# Side-chain changes in a minibinder for MraZ

The target is the transcriptional regulator MraZ from Anaeromyxobacter.

Target sequence: MFFGTFNHAIDAKGRTSLPVKFRESLAAAGEPRIVLMQYPHWRAVQALPQSVWNELVKKVMDASPLDARTQRSVLKFVSSAHEVDLDANGRVLVPPALREWAGLQKDVVWVGMGRTIHLYDKAAYETQVAEEIPSDQVVDFFGKV

Starting binder sequence: MTERELRDRIRRRLSEVIEDVGLSPEDREVAEFLQILLMQMILAGDLDEDARVASYRAWLEGRKAASQ

A model of the two together, with the target as the first chain:
């Protein structure tokens, strides 16, 4: 499980450290790899342990059939997944397309979301909290009432 | 319409389907994952929004029926 908010930096090549607490959780679960994808609700990068990604993809594909066009598009998306390893220093390389999607500049914020992790540009994260989430709706995003 | 307004509209339409169908916590996690995938495809111009909302509802209803 992943919880907490951590300020980090991303370098010009797109490398950023995963928080020590998240690396410890992955190691304890025997998870050597993560999957990076767009998170469309908030202009963020979503990170999932490989096992969580595999489970969710399997559940989507094993249930009642999707229509043929949707199924083809899901398979295309899955086949192009951004599977990444942590390097020796606990860093991940964020692909250029995901950096562009999330607007990652230099200062970034890692946020634990339970079974998944989000990565935000710090300035966008602060703006999003101040402007887009009324106080009575913060509950689902930040776990508050 | 701005891209943020389009994202918000698509999110609301798909989330309303989840609320209408009523799912177990386990099925809800899978539904939310598929929602994220569908949103990306619609925003990229790969899939028609109205047809995908209808397909999503049919898929969720089928999954709920299989769970019972």
């Amino acid at each position: 499980m992943f919880f907490g908010t951590f300020n980090h930096a991303i370098d010009a090549k797109g490398r950023t450290s995963l928080p020590v607490k998240f690396r410890e959780s992955l190691a304890a679960a025997g998870e050597p790899r993560i999957v990076l994808m767009q998170y469309p609700h908030w202009r963020a990068v979503q990170a999932l342990p490989q096992s969580v990604w595999n489970e969710l993809v399997k559940k989507v594909m094993d249930a009642s059939p999707l229509d043929a066009r949707t199924q083809r598009s899901v398979l295309k998306f899955v086949s192009s997944a951004h599977e990444v390893d942590l390097d020796a220093n606990g860093r991940v390389l964020v692909p250029p397309a995901l950096r562009e999607w999330a607007g990652l500049q230099k200062d970034v914020v890692w946020v634990g979301m339970g079974r998944t992790i989000h990565l935000y540009d710090k300035a966008a994260y602060e703006t999003q909290v101040a402007e887009e989430i009324p106080s009575d709706q913060v509950v689902d995003f930040f776990g508050k009432v | 319409m701005t891209e943020r307004e389009l994202r918000d509209r698509i999110r609301r339409r798909l989330s309303e389907v989840i609320e209408d169908v009523g799912l177990s916590p386990e099925d809800r996690e899978v539904a939310e994952f598929l929602q994220i995938l569908l949103m990306q495809m619609i925003l990229a111009g790969d899939l028609d929004e109205d047809a995908r909302v209808a397909s999503y509802r049919a898929w969720l209803e089928g999954r709920k029926a299989a769970s019972q």

Every structure and outcome here comes from computed predictions of the interface, and none from measurement.

## 1. Leu34Phe

The first candidate puts phenylalanine in place of Leu34, which sits in the binder's second helix against target Val60. This binder is predicted to bind about as avidly as the parent, meaning the best design so far, here the starting sequence. Only improvements are carried forward, so leucine stays.

The ring also reaches target Leu66 and Thr70, but binder Trp59 loses its hydrogen bond to the backbone of target Ser64. Gain and loss may cancel.

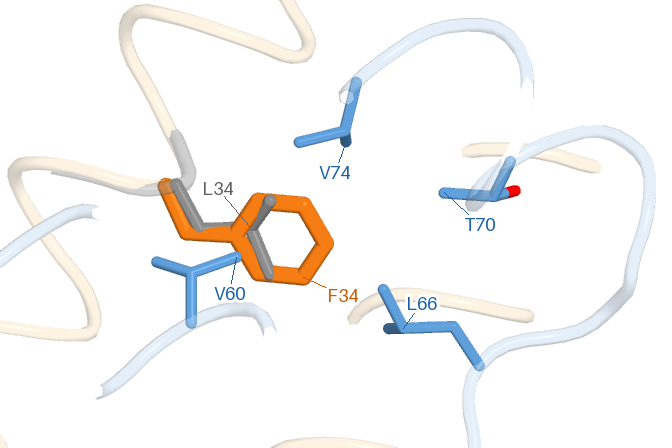
Leu34Phe, with the old side chain gray, the new one orange, and target Val60, Leu66, Thr70 and Val74 blue. Here and below, any dashes link polar atoms that lie close in one sampled model; some don't hold up in repeat predictions, and the text doesn't count them.

## 2. Phe33Trp

Binder Phe33, also in helix 2, nestles among target Trp53, Leu56, Val57 and Val60. When Phe33Trp is modeled, the complex is strongly destabilized. No reliable binding arrangement emerges, so new contacts cannot be assigned. The double ring is probably too bulky for this hydrophobic pocket.

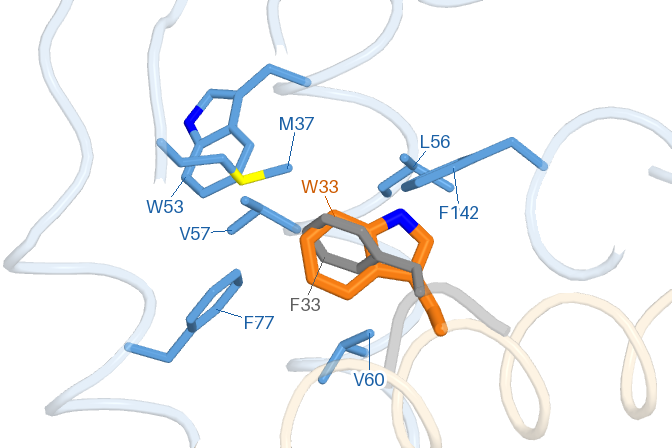
Phe33Trp among target Met37, Trp53, Leu56, Val57 and Val60.

## 3. Phe33Tyr

Phe33Tyr adds just a hydroxyl to the binder ring lying in that same pocket. With tyrosine in place, the target is predicted to be engaged far worse than by the parent, and the binder cannot be placed with confidence. Burying a hydroxyl costs its hydrogen bonds to water, and this site may offer neither compensation nor room.

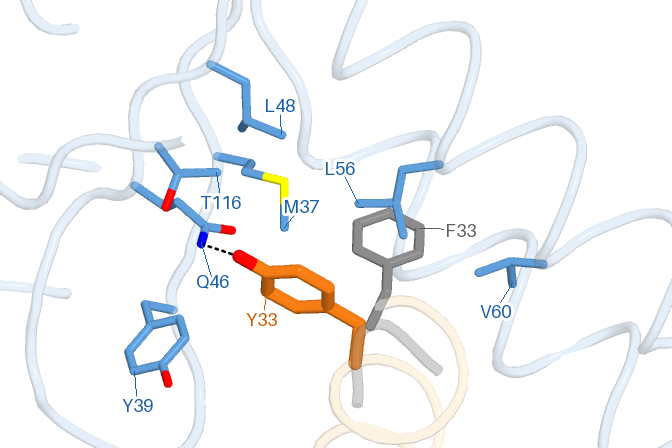
Phe33Tyr with target Met37, Tyr39, Gln46, Leu48 and Leu56.

## 4. Ser55Lys

In the binder's third helix, Ser55 hydrogen-bonds to Asp67 in a target loop. Think of Ser55Lys as a downgrade to predicted binding.

Lysine lies against Asp67 and forms a salt bridge with it. However, binder Val30 loses touch with target Val60, binder Arg63 loses its hydrogen bond to the backbone of target Lys59, and binder Asp8 approaches the like-charged target Glu132. The longer side chain may shift the binder enough to outweigh the new charge pair.

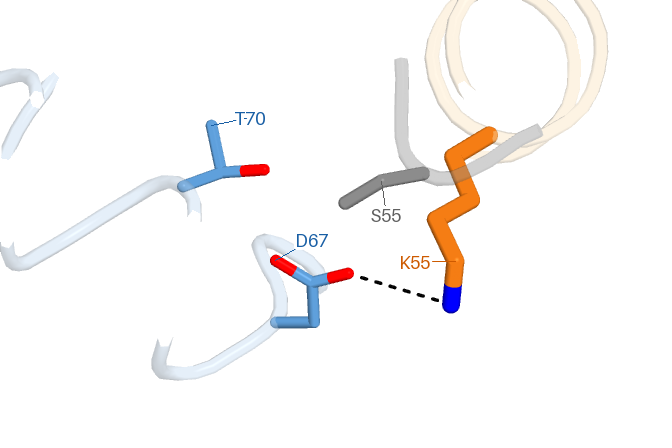
Ser55Lys beside target Asp67 and Thr70.

## 5. Glu26Tyr

Glu26, early in binder helix 2, makes a salt bridge with target Lys59. Relative to the parent, Glu26Tyr is predicted to be neutral for binding. Tyrosine only grazes Lys59, and binder Trp59 loses its hydrogen bond to the backbone of target Ser64. The salt bridge seems to be worth little, as is common where water competes for the charges.

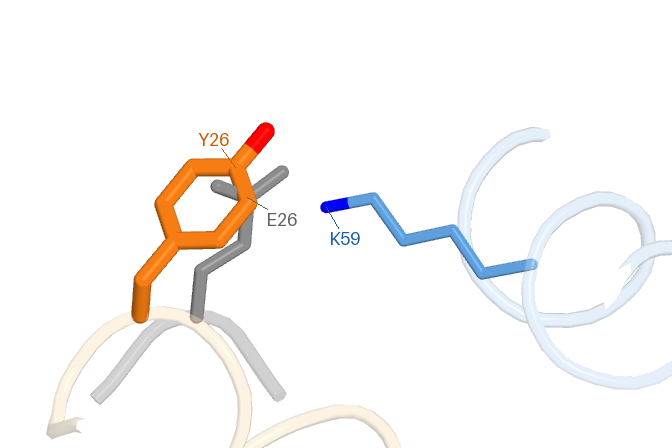
Glu26Tyr near target Lys59.

## 6. Val30Arg

Binder Val30, in helix 2, rests against target Lys59 and Val60. The binder with Val30Arg is expected to bind far less avidly than the parent, and modeling finds no dependable pose. A long, positive side chain probably crowds this close contact and may also repel Lys59.

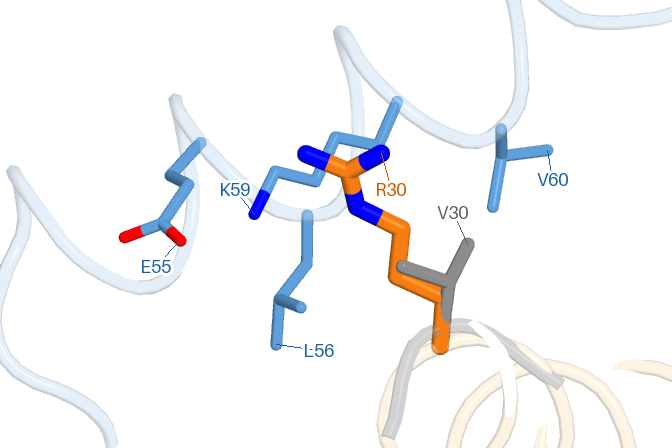
Val30Arg laid onto the parent's pose, with target Glu55, Leu56, Lys59 and Val60.

## 7. Arg11Phe

Arg11, in the binder's first helix, leans on His41 in a target loop. When Arg11Phe is modeled, the complex is stabilized, and this candidate becomes the parent.

Phenylalanine keeps the contact, and binder Asp8 gains a hydrogen bond to the same histidine. A flat, uncharged ring plausibly suits the imidazole better than a flexible arginine does, and may leave Asp8 freer to reach it.

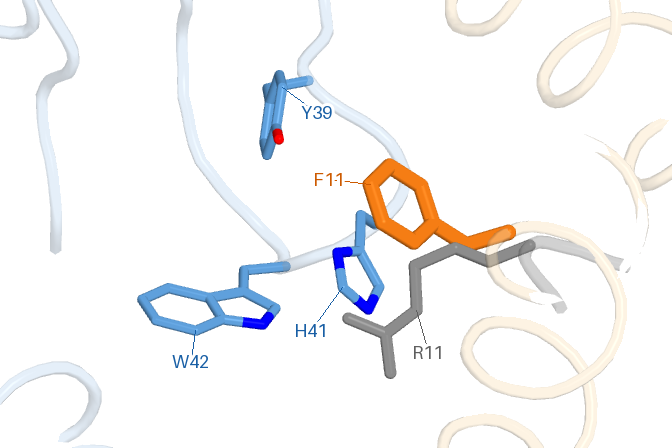
Arg11Phe beside target Tyr39, His41 and Trp42.

## 8. Arg7Val

One helical turn away, binder Arg7 hydrogen-bonds to the backbone of target Pro40 and His41, although it lies near the positive target Arg43. With Arg7Val in place, predicted engagement of the target is far worse than the parent's, and the binder's position becomes uncertain. Valine's side chain cannot donate hydrogen bonds, which suggests that those bonds matter more than relief from charge repulsion.

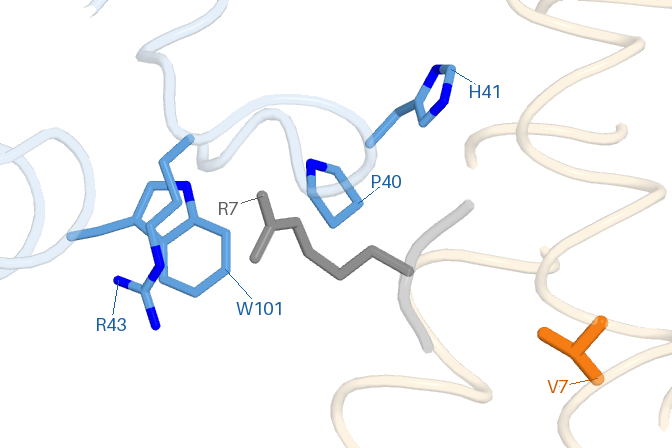
Arg7Val laid onto the parent's pose, with target Pro40, His41, Arg43 and Trp101.

## 9. Phe33Asn

This change swaps the binder ring that contacts target Trp53, Leu56, Val57 and Val60 for a small amide. Think of Phe33Asn as a severe downgrade to modeled binding, with no trustworthy complex to inspect. Asparagine would presumably underfill the pocket and bring polar atoms into it. Taken with tryptophan and tyrosine, it points to a site selective for both size and hydrophobicity.

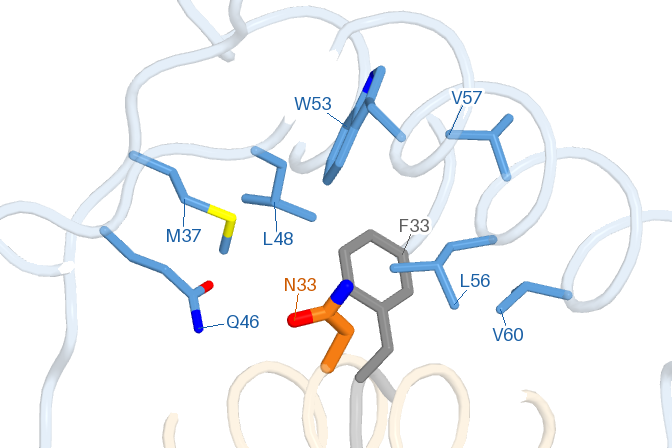
Phe33Asn among target Met37, Trp53, Leu56, Val57 and Val60.

## 10. Glu3Tyr

Near the start of helix 1, binder Glu3 forms a salt bridge with target Arg43. Glu3Tyr is predicted to be highly detrimental to binding relative to the parent, and no convincing pose is found. Neutral tyrosine cannot replace the charge pair, which may help anchor this end of the helix. The same change at binder position 26 is tolerated, so salt bridges need judging individually.

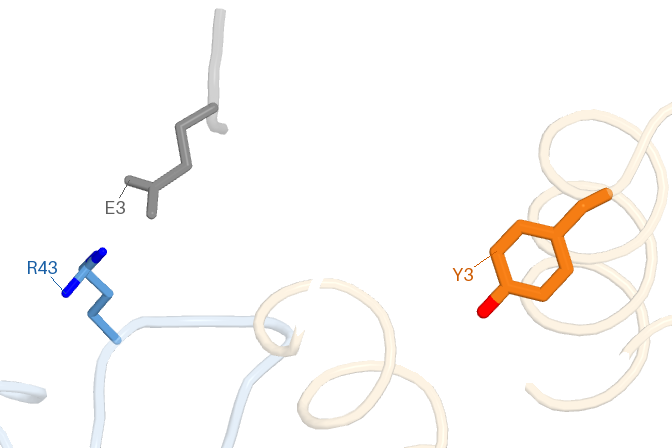
Glu3Tyr laid onto the parent's pose, beside target Arg43.

## 11. Gln40Ile

Binder Gln40, in helix 2, touches target Gln38, Pro40 and Phe77 and hydrogen-bonds to Gln38. The binder with Gln40Ile is predicted to bind more avidly than the parent, and the change is carried forward.

Isoleucine gives up the hydrogen bond but keeps the same neighbors. Elsewhere, binder Leu47 gains contact with target Thr70, while binder Met39 parts from target His41. A branched hydrocarbon likely matches the proline and phenylalanine rings better than an amide does.

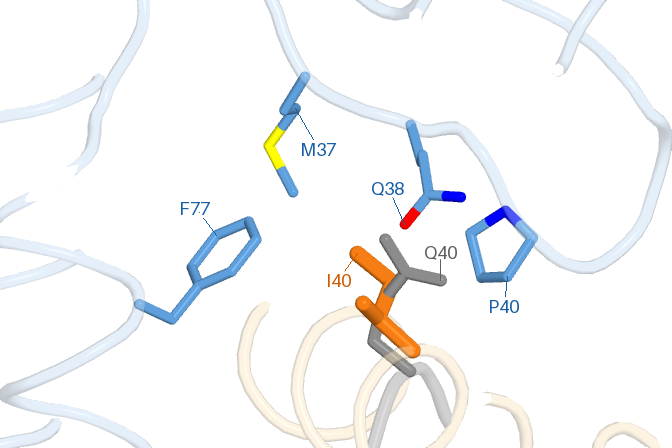
Gln40Ile with target Met37, Gln38, Pro40 and Phe77.

## 12. Met41Ala

The next binder residue, Met41, lies across target Ser73, Val74 and Phe77. When Met41Ala is modeled, the stability of the complex is essentially unaffected, so methionine stays.

Alanine only brushes Ser73. Meanwhile, binder Phe33, Leu37 and Met39 pick up contacts with target Met37, Val74 and His41, respectively, which may make up for the missing bulk.

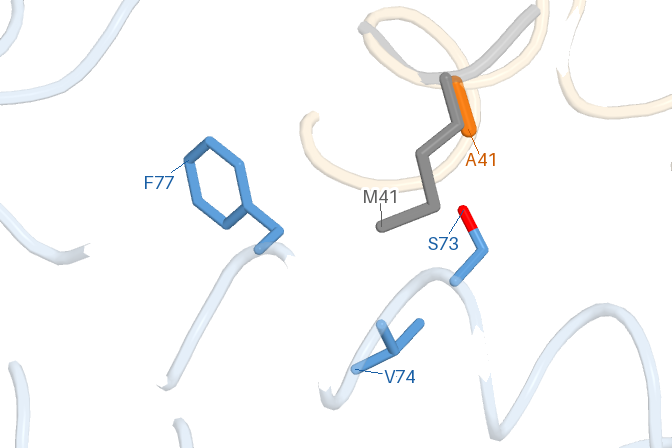
Met41Ala facing target Ser73, Val74 and Phe77.

## 13. Glu29Gly

Glu29, in binder helix 2, touches target Leu56 and forms a salt bridge with target Arg115, though the target's negative Glu55 is close by. With Glu29Gly in place, the target is expected to be engaged worse than by the parent. Glycine loses the salt bridge and scarcely reaches Leu56. Those losses probably contribute, as may glycine's tendency to loosen a helix.

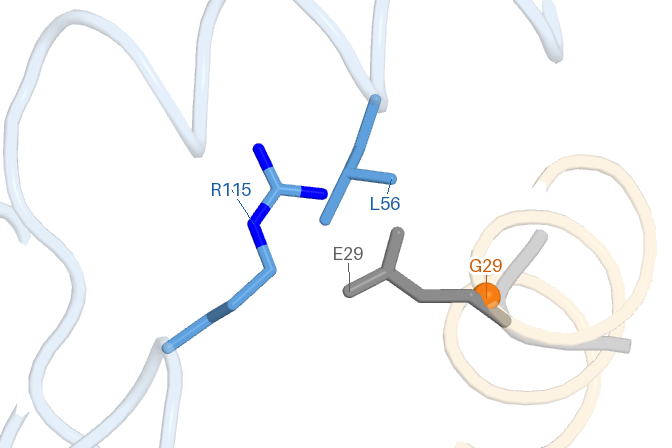
Glu29Gly near target Leu56 and Arg115.

## 14. Glu26Ser

Binder Glu26, still paired with target Lys59 in the parent, now becomes serine. Think of Glu26Ser as a neutral change for predicted binding. The short side chain makes only marginal contact with Lys59. Since both a large and a small replacement are tolerated, this charge pair appears dispensable.

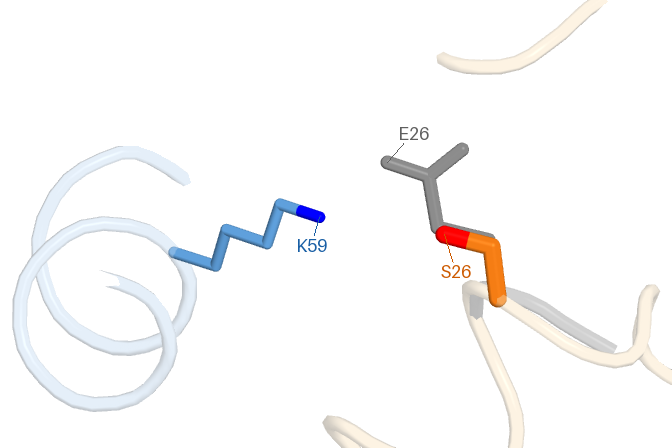
Glu26Ser near target Lys59.

## 15. Ile36Glu

Binder Ile36, in helix 2, sits against target Tyr39 and Pro40. Relative to the parent, Ile36Glu is computed to be neutral for binding, and it is not kept. Glutamate preserves both contacts and adds a hydrogen bond to target Gln46. That bond may just repay the cost of bringing a charge into the interface.

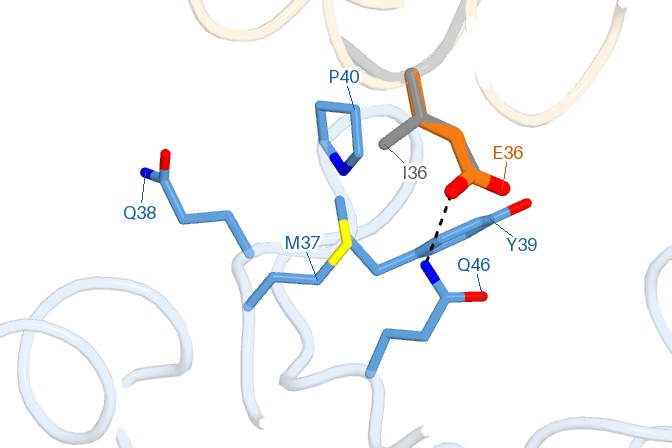
Ile36Glu with target Tyr39, Pro40 and Gln46.

## 16. Ile40Tyr

This candidate replaces binder Ile40, which contacts target Gln38, Pro40 and Phe77. The binder with Ile40Tyr is expected to bind much less avidly than the parent, and its placement is left unresolved. The site accommodates glutamine and favors isoleucine, so a long, rigid phenol group probably exceeds the available space.

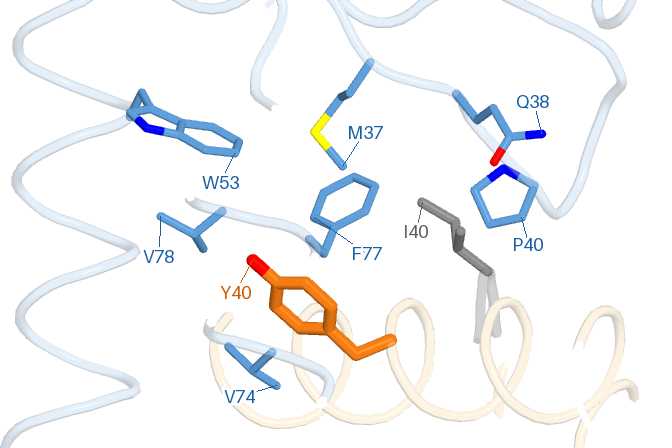
Ile40Tyr laid onto the parent's pose, with target Gln38, Pro40, Trp53, Val74 and Phe77.

## 17. Met39Val

In the parent, Met39 of binder helix 2 touches target Pro40. Modeling Met39Val leaves the complex about as stable as before. Valine still meets Pro40, and binder Leu37 gains contact with target Val74. Methionine's length seems unnecessary here.

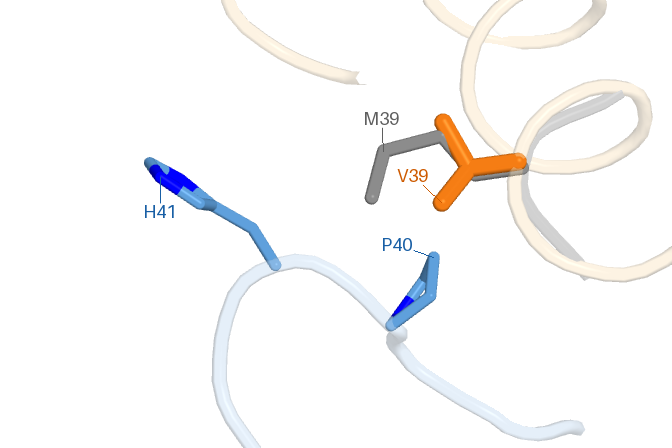
Met39Val beside target Pro40 and His41.

## 18. Met39Ser

The same binder methionine, resting on target Pro40, now becomes small and polar. With Met39Ser in place, the target is predicted to be engaged about as well as by the parent, which keeps its methionine. Serine also reaches Pro40, suggesting that this position demands neither bulk nor a hydrophobic side chain.

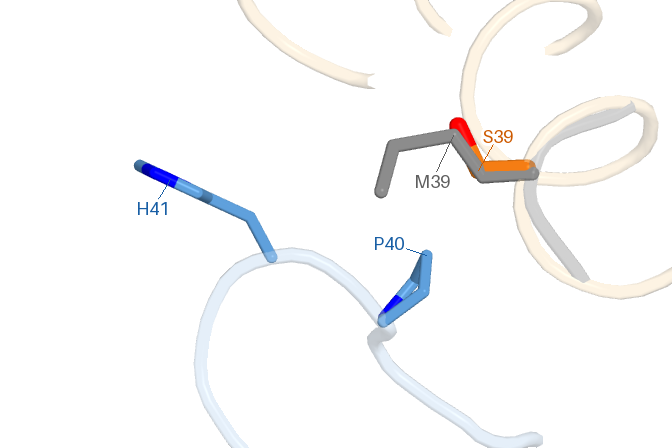
Met39Ser beside target Pro40 and His41.

## 19. Arg63Leu

Arg63, in binder helix 3, hydrogen-bonds to the backbone of target Lys59. Think of Arg63Leu as an upgrade to predicted binding, and one that is carried forward.

Leucine loses that bond and only skims target Ala63 and Ser64. Binder Phe33 gains contact with target Met37, and binder Leu37 with target Val74, while binder Asp8 nears the like-charged target Glu132. Leucine's own contacts do not explain the gain, though a subtle reseating of helix 2 might.

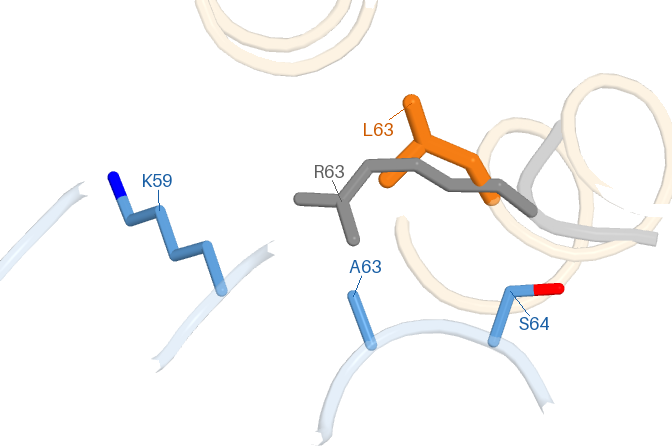
Arg63Leu near target Lys59, Ala63 and Ser64.

## What MraZ wants from a binder

The best design overall carries Arg11Phe, Gln40Ile and Arg63Leu, and is predicted to bind far better than the starting design.

Final binder sequence: MTERELRDRIFRRLSEVIEDVGLSPEDREVAEFLQILLMIMILAGDLDEDARVASYRAWLEGLKAASQ

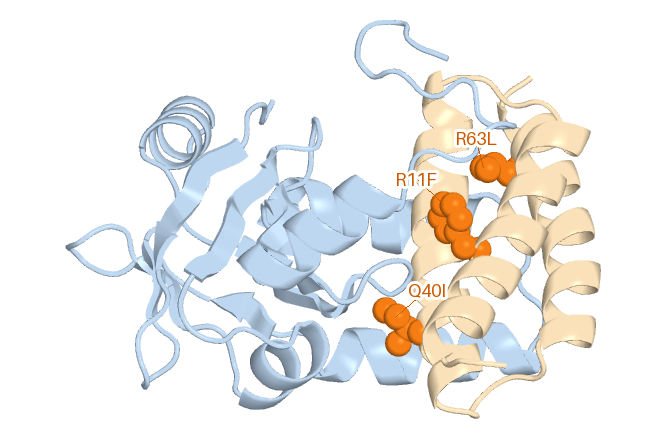
The whole final complex, with the target pale blue, the binder pale orange and the side chains that differ from the start as orange spheres.

The predictions favor closely fitted hydrophobic side chains along binder helix 2. Position 33 wants phenylalanine against target Met37, Trp53, Leu56 and Val57. Position 40 does best with isoleucine beside target Pro40 and Phe77, and compact valine suits position 30.

Around this core, they favor particular polar partners: binder Glu3 with target Arg43, binder Arg7 with the backbone at target His41, and binder Glu29 with target Arg115. At binder position 55, small serine serves target Asp67 better than lysine does. Phenylalanine is preferred to arginine at binder position 11, against target His41, and leucine to arginine at 63, for less evident reasons. Binder Leu37, Leu47, Arg52 and Trp59 also line the interface, but no candidate tests them.

Binder positions 26, 34, 36, 39 and 41 tolerate the replacements tried, without predicted gain. What the predictions disfavor is a larger or more polar residue at 33, arginine at 30, tyrosine at 40, lysine at 55, and loss of the charged side chains at 3, 7 and 29.